The target is an acidic leucine-rich nuclear phosphoprotein 32 family member.

Target sequence: DTTGRRGVLTPALSFLYSHLPFQVKELVLNNCHSLDGEIDGLDPEYENLEILRMNNVGLLSLSSIPNYSNLRKLEVSYNNISGGLEVLEEKTPNLTHLNLSGNEIKDISTLEPLKNLPHLQSLQLFNCEVATLEAYRESVFTLLPQLTYLDGFDKEDDKEPASSDTEGGSTSTC

Starting binder, the first baseline: ESEEEFERELREAFQEGMEEYLRERGYDPSDITYRFTFADDDDDDDNWVTFSAYAENGTLLASISVRFDRSALFRRQ

Structure prediction before any mutation:
Amino acid sequence: DTTGRRGVLTPALSFLYSHLPFQVKELVLNNCHSLDGEIDGLDPEYENLEILRMNNVGLLSLSSIPNYSNLRKLEVSYNNISGGLEVLEEKTPNLTHLNLSGNEIKDISTLEPLKNLPHLQSLQLFNCEVATLEAYRESVFTLLPQLTYLDGFDKEDDKEPASSDTEGGSTSTC
Amino acid sequence: ESEEEFERELREAFQEGMEEYLRERGYDPSDITYRFTFADDDDDDDNWVTFSAYAENGTLLASISVRFDRSALFRRQ
């Protein structure tokens, strides 16, 4: 009587899997707020998922994410995540991009499990309390020597390469 | 079987999930506007599907987007 199905995702993802097994590459959820701090309907059968974005969905933790070994980019911005990043080593070991902007990450030490993601190149923590700490950028790059970009810029303050997408209609010339 | 039939069934599946989600949160589904977009990716042969729900005043309540490999779509048996 209270076992209502959740999962905004469940009917659509089940349908997609029965027609396009292994072909779903990117999944984006915006504003699909979870009632219990975890998101339902992420199907472990999408093993070839490459990009997952779950923005403003009310996550408290990353523990409900299935093992997506091909996932390269994880964006979980504007949620309520305060730690528990150690699960990413098991769940998304090949992650190259992680966006935790707008979450409740407060201390550099909370980021220590990210050392176990050897392919991690890009990390975003905009609007997290940790980003207001003295020597924040230096501390993160020291903690995570594999990291190239923090909040869109490298150690030399050069922008992460994706600026061509932000130029709006201009043609590239040398 | 056809691309139009696949799109219709996918839209119905998205709408089913979204209606249940909104009902659980106290919205009357009859007051909701849904938008379904089926479009190609700029950089490759993948398809994008977006399903969105809007309140009567136009506020975006929730959206779901999926990108999948077009080459597997509509394979004949």
């Amino acid at each position: 009587d209270t076992t209502g199905r959740r999962g905004v995702l469940t009917p659509a993802l089940s349908f997609l899997y029965s027609h396009l097994p292994f072909q779903v590459k990117e999944l984006v959820l915006n504003n699909c707020h979870s009632l219990d701090g975890e998101i339902d309907g992420l199907d472990p059968e999408y093993e070839n998922l490459e990009i997952l974005r779950m923005n403003n969905v009310g996550l408290l933790s990353l523990s409900s994410i299935p093992n997506y070994s091909n996932l390269r980019k994880l964006e979980v911005s504007y949620n309520n995540i305060s730690g528990g990043l150690e699960v990413l080593e098991e769940k998304t070991p090949n992650l190259t991009h992680l966006n935790l902007s707008g979450n409740e990450i407060k201390d550099i030490s909370t980021l220590e499990p990210l050392k176990n993601l050897p392919h991690l190149q890009s990390l975003q923590l905009f609007n997290c309390e940790v980003a207001t700490l003295e020597a924040y950028r230096e501390s993160v790059f020291t903690l995570l020597p594999q990291l190239t970009y923090l909040d869109g810029f490298d150690k030399e303050d050069d922008k992460e390469p994706a600026s061509s997408d932000t130029e709006g209609g201009s043609t590239s010339t040398c | 079987e056809s691309e139009e039939e696949f799109e219709r069934e996918l839209r119905e599946a998205f709408q089913e999930g979204m209606e249940e989600y909104l009902r659980e949160r106290g919205y009357d589904p009859s007051d909701i506007t849904y938008r379904f977009t089926f479009a190609d990716d700029d950089d490759d042969d993948d398809n994008w599907v977006t399903f969105s729900a809007y309140a009567e005043n136009g506020t975006l309540l929730a959206s779901i987007s999926v990108r999948f490999d077009r080459s597997a779509l509509f394979r004949r048996q």

Every structure and binding effect described here is a computational prediction, not a measurement.

Problem: Say we engineer F6K and G17N into the binder. Is the prediction a gain, a loss, or no real change in binding?

Solution: A large loss. Both edits lie in the binder's first helix. F6 rests against target F15 and H19, whereas K6 only grazes H19. N17 reaches target P11 and A12, but binder A13 and E16 lose P11. Losing an aromatic ring and crowding the helix could each contribute. Neither edit is kept.

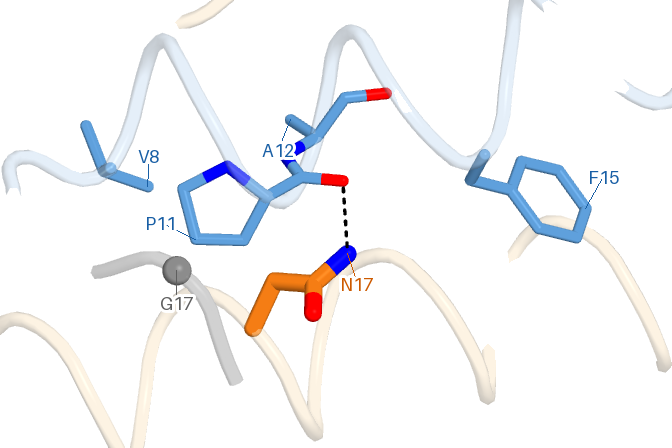
G17N near target V8, P11, A12 and F15, with the old side chain gray, the new one orange and target residues blue. Only one of the repeated predictions is pictured each time, with dashes for its possible hydrogen bonds; the text goes by what most predictions agree on, which may be fewer bonds.

Problem: Is complex formation predicted to be favoured or disfavoured by L10R with R67Y?

Solution: Strongly disfavoured, so the baseline stands. In the first helix, L10 touches target F15 and L16, an oily patch that probably suits a charge poorly. In the third strand, R67 forms a salt bridge with target E26, which tyrosine cannot do. The mutant has no reliable docked structure, so its contacts are unknown.

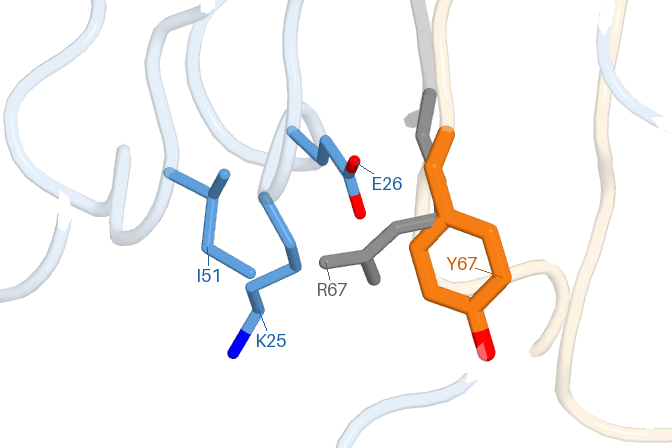
R67Y with target K25, E26 and I51.

Problem: May I ask whether E20S with R25Q is bad news for predicted binding?

Solution: No, neither good nor bad, and the baseline stays. In the first helix, E20 only brushes target G4, R5 and R6, while R25 hydrogen-bonds to the backbone of target H33 and touches L35. Neither replacement holds a steady contact, suggesting that these polar side chains contribute little.

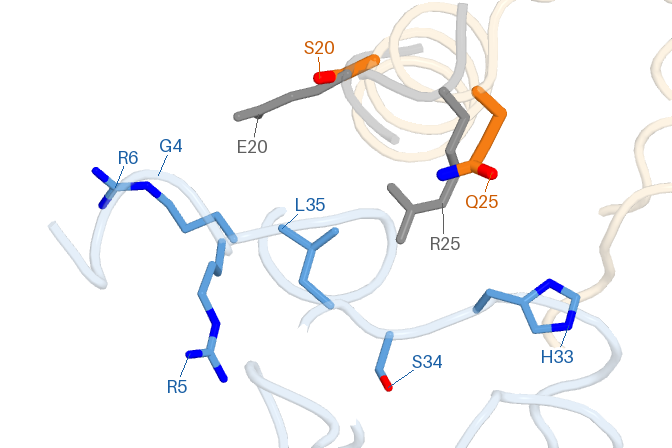
R25Q and E20S with target G4, R5, R6, H33, S34 and L35.

Problem: Classify the predicted effect of A62V with V66A on affinity: enhancing, neutral, or detrimental?

Solution: Detrimental, and both third-strand edits are dropped. V62 touches target C32 just as alanine does. V66 sits against target L16 and V24, which the shorter A66 hardly reaches. An underfilled hydrophobic site is a plausible cause, though the edits are not separated.

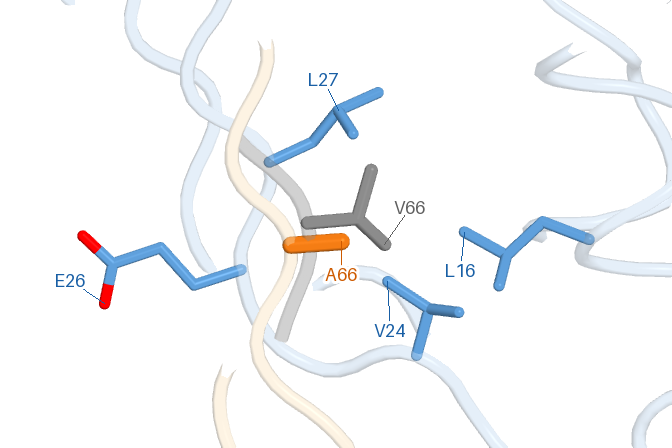
V66A with target L16, V24, E26 and L27.

Problem: Is the R25N, I64Y mutant predicted to bind less well than the baseline?

Solution: Yes, far less well, and it is discarded. N25 loses the first helix's hydrogen bond to target H33, but the R25Q mutant tolerates that loss. In the third strand, Y64 keeps isoleucine's contacts with target V8, L9 and L29, adding C32 and a hydrogen bond to the V8 backbone. These gains do not explain the result, but the ring may be too bulky here.

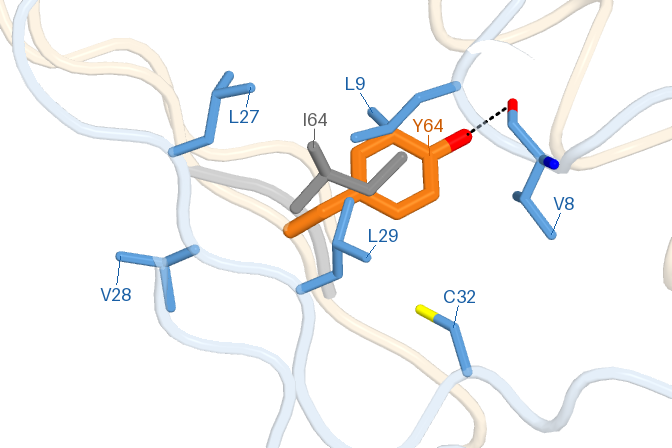
I64Y with target V8, L9, L29 and C32.

Problem: Which direction does predicted binding move with Y21R and R25L?

Solution: Nowhere; it stays about flat, and the baseline remains. In the first helix, Y21 touches target V8 and C32 and hydrogen-bonds to the backbone of N31 and H33. R21 keeps V8 and bonds to the target's R6 backbone instead. L25 gives up a hydrogen bond but lies against target H33 and L35. These target loops appear to accept varied partners.

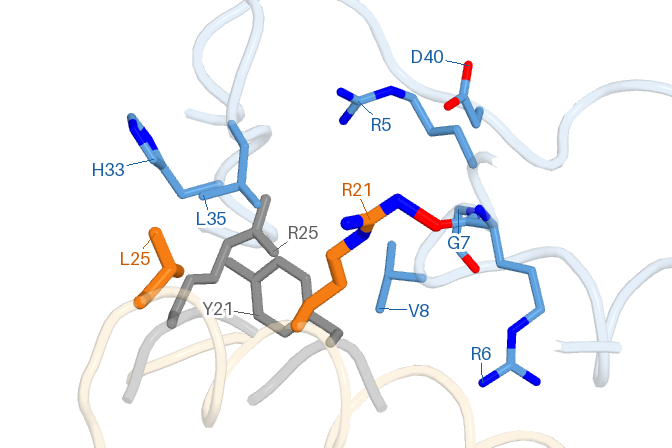
Y21R and R25L with target R6, V8, H33 and L35.

Problem: Say we introduce A62V and D69Y. Is the prediction a gain, a loss, or no real change?

Solution: A large loss, so neither is kept. In the third strand, V62 adds target N31 to its C32 contact. Y69 retains aspartate's backbone hydrogen bond with target Q23 and also reaches K25. The contacts do not explain the loss. Both A62V mutants fare poorly, but each carries another edit.

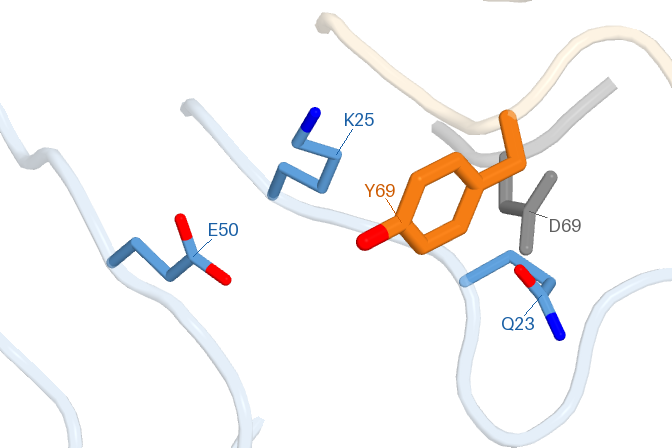
D69Y with target Q23, K25 and E50.

Problem: Is complex formation predicted to be favoured or disfavoured by L10I with S63E?

Solution: Favoured, and both edits enter the baseline. In the first helix, I10 keeps target F15 but releases L16, which binder F14 now touches. Binder A13 shifts from target P11 and A12 to F15. In the third strand, E63 preserves serine's backbone hydrogen bond with target N30, and elsewhere binder D46 reaches target K25. The helix may be better seated, but neither edit can be credited alone.

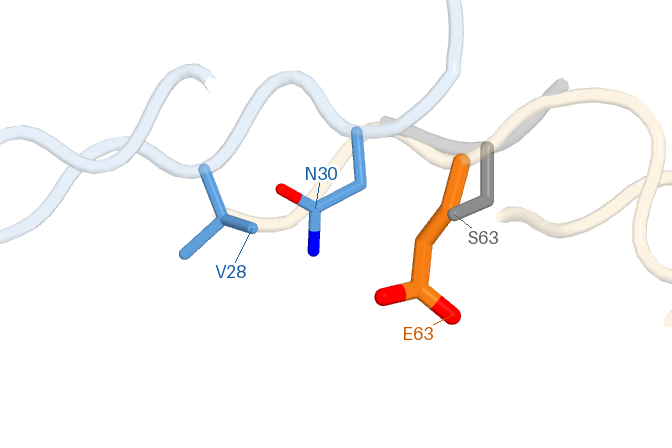
S63E with target V28 and N30.

Problem: Would you mind telling me whether F14N with L61I is bad news for predicted binding?

Solution: Yes, very bad news, and both are dropped. In the first helix, F14 spans target A12 and L16, while the small, polar N14 reaches only A12. Third-strand position 61 just skims target N31 with either side chain. Lost hydrophobic cover over L16 is the likelier cause.

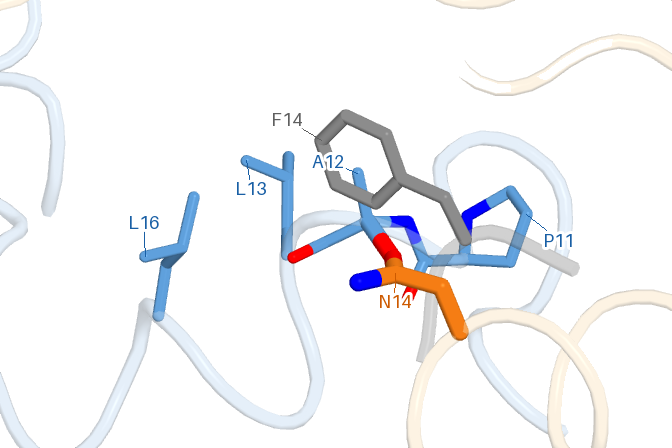
F14N with target P11, A12, L13 and L16.

Problem: Classify the predicted effect of F14H with D69N: enhancing, neutral, or detrimental?

Solution: Strongly detrimental, leaving the baseline unchanged. In the first helix, H14 keeps target A12 but loses L16, and binder F6 slips off target F15. Third-strand N69 preserves the backbone bond with target Q23. A smaller, more polar ring seems a poor substitute for phenylalanine.

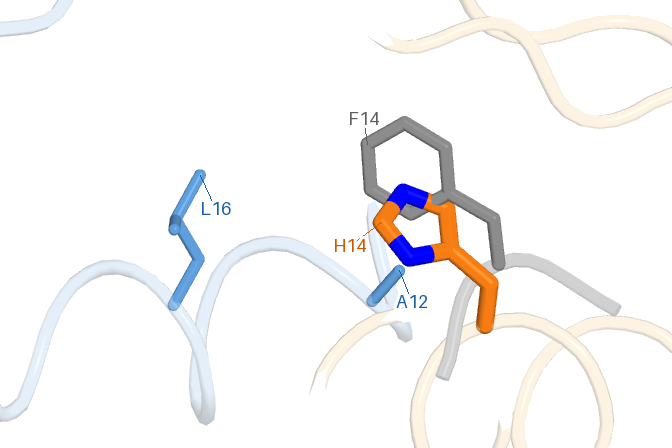
F14H with target A12 and L16.

Problem: Is the L60F, R67W mutant predicted to bind less well than the baseline?

Solution: Yes, far less well, and it is set aside. Loop residue L60 hydrogen-bonds through its backbone to target N31. Third-strand R67 pairs with the backbone of target K25 and E26 and offers E26 a positive charge, which tryptophan lacks. Added bulk or lost charge could matter, but the mutant's placement is too uncertain to tell.

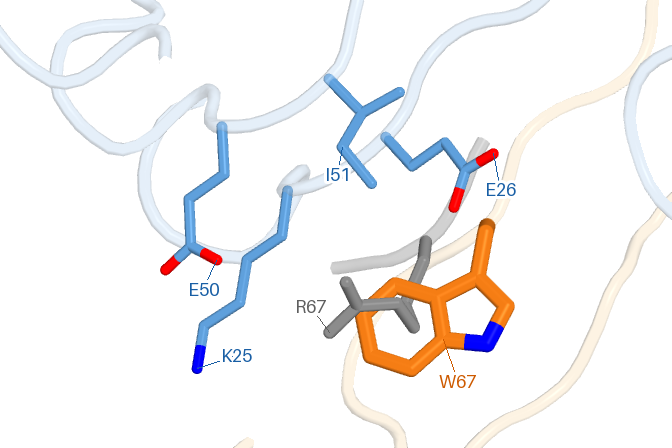
R67W with target K25, E26, E50 and I51.

Problem: Which direction does predicted binding move with S65G and D69N?

Solution: Upward, and both third-strand edits join the baseline. Their backbone hydrogen bonds with target V28 and Q23 persist. G65 gives up serine's side-chain contact with V28, while binder W48 regains V28 and binder L60 settles against target N31. Binder R67 also no longer sits close to the like charge of target K25. Glycine may allow a closer fit, though removing aspartate's charge could help too. D69N's presence here points to F14H as the trouble in their earlier pairing.

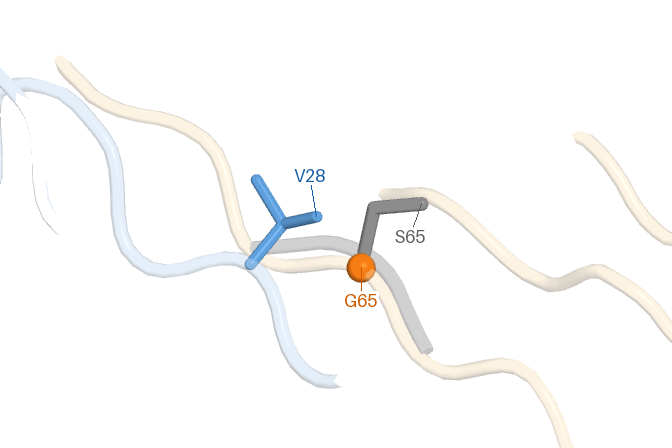
S65G with target V28.

Problem: Say we engineer F14H and G17R into the baseline. Is the prediction a gain, a loss, or no real change?

Solution: A loss, and neither first-helix edit is kept. H14 again loses target L16. Where glycine makes only glancing contact, R17 hydrogen-bonds to target T10 and touches A12, but binder F6 and E9 both leave target F15. The new bond apparently cannot offset the disturbed hydrophobic packing.

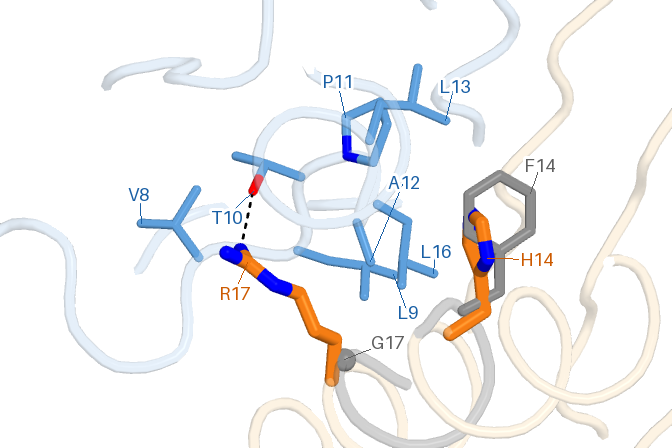
G17R and F14H with target T10, P11, A12 and L16.

Problem: Is complex formation predicted to be favoured or disfavoured by Y21N with D44H?

Solution: Neither; it is essentially unaffected, so the baseline stays. In the first helix, N21 keeps target C32 and the hydrogen bond to H33 but loses V8, L9 and N31. Binder R25 switches its hydrogen bond to target N31, perhaps compensating. Loop position 44 has no lasting target contact before or after.

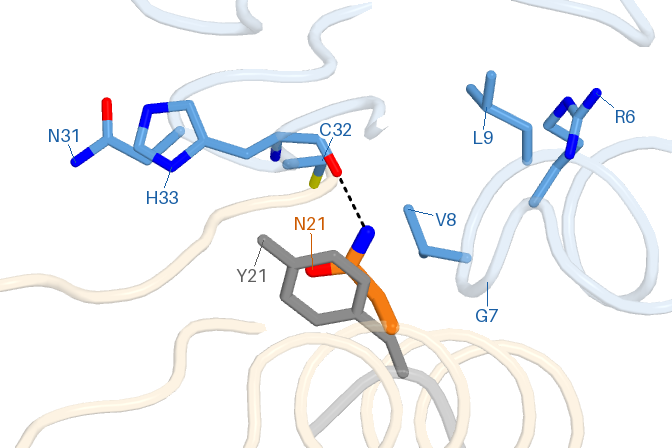
Y21N with target V8, L9, N31, C32 and H33.

Problem: May I ask whether E20N with G65Q is bad news for predicted binding?

Solution: Yes, very bad news, and both are discarded. First-helix position 20 only grazes target P11 either way. In the third strand, Q65 keeps the backbone bond and adds side-chain contact with target V28, but binder W48 loses V28 and binder L60 no longer rests against target N31. Glutamine probably crowds the space that glycine leaves open.

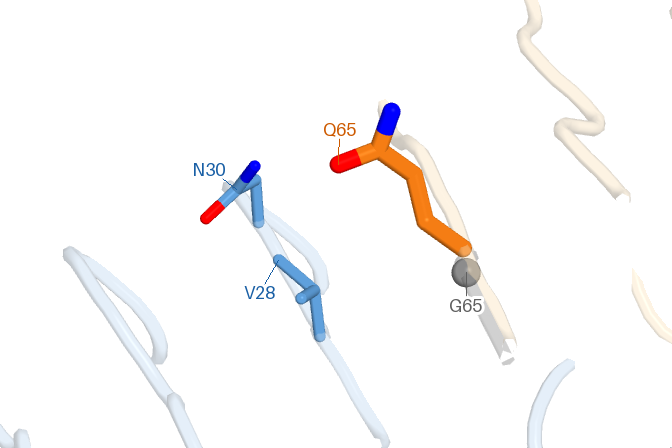
G65Q with target V28 and N30.

Problem: Classify the predicted effect of V66Y with R67Y: enhancing, neutral, or detrimental?

Solution: Strongly detrimental, so the baseline holds. In the third strand, V66 fits against target L16 and V24, where tyrosine may be too large, and Y67 cannot form the salt bridge with target E26. No dependable model of the complex emerges, so these reasons are tentative.

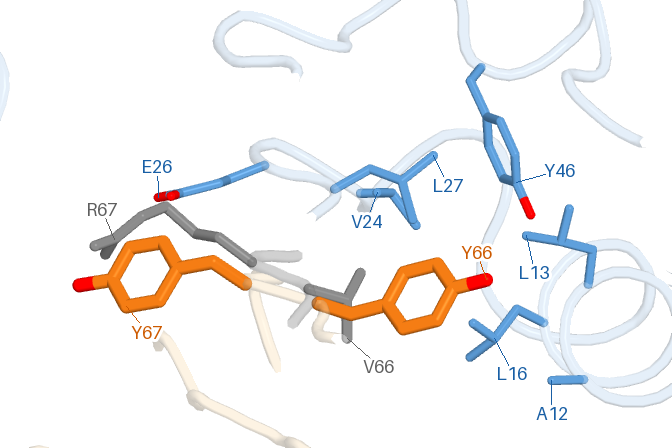
R67Y and V66Y with target L16, V24, E26 and L27.

Problem: Is the Y21E, R67E mutant predicted to bind less well than the baseline?

Solution: Yes, less well, and neither edit is kept. In the first helix, E21 retains target C32 and H33 but loses V8, L9 and N31, much like the tolerated N21. Third-strand E67 keeps its backbone bonds but replaces the salt bridge with a like charge beside target E26. That repulsion is the likelier cause.

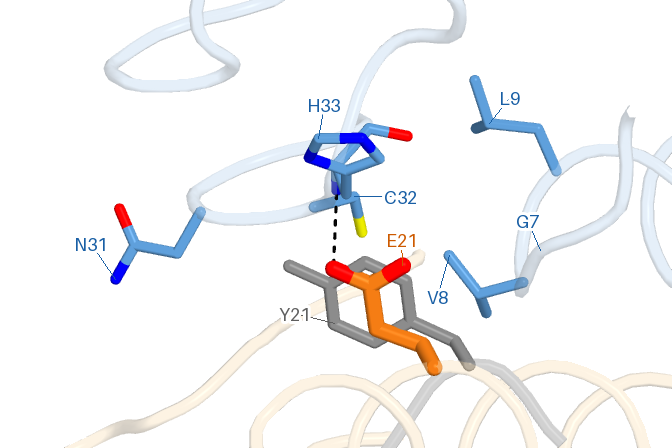
Y21E with target V8, L9, N31, C32 and H33.

The best design overall carries L10I, S63E, S65G and D69N and is predicted to bind better than the start.

Final sequence: ESEEEFEREIREAFQEGMEEYLRERGYDPSDITYRFTFADDDDDDDNWVTFSAYAENGTLLAEIGVRFNRSALFRRQ

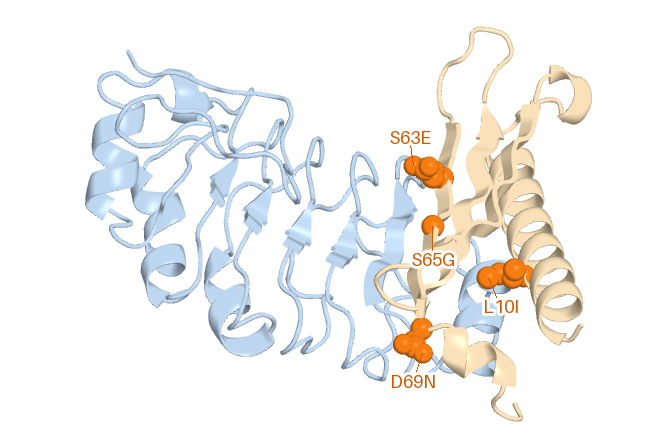
The whole final complex, with the target pale blue, the binder pale orange and side chains that differ from the start as orange spheres.

The predictions favour a binder whose third strand pairs with the target's backbone from Q23 to N30, with a helix covering target A12, F15 and L16. Because the edits come in pairs, preferences at single positions are inferences.

On the helix, the predictions favour hydrophobic side chains: phenylalanine at binder positions 6 and 14, and isoleucine at 10. Glycine remains at 17. Binder positions 20, 21, 25 and 44 look more forgiving.

Along the strand, they favour I64 against target L9 and L29, V66 against target L16 and V24, and a positive R67 beside target E26. Glycine at 65 appears to leave room for binder W48 at target V28. Binder A62 touches target C32, E63 hydrogen-bonds to target N30, and N69 pairs with target Q23.

They disfavour polar replacements at binder positions 6, 10 and 14, alanine at 66, bulky side chains at 64 through 66 or at 69, and an aromatic or acidic residue at 67. Extra contacts alone do not reliably improve predicted binding.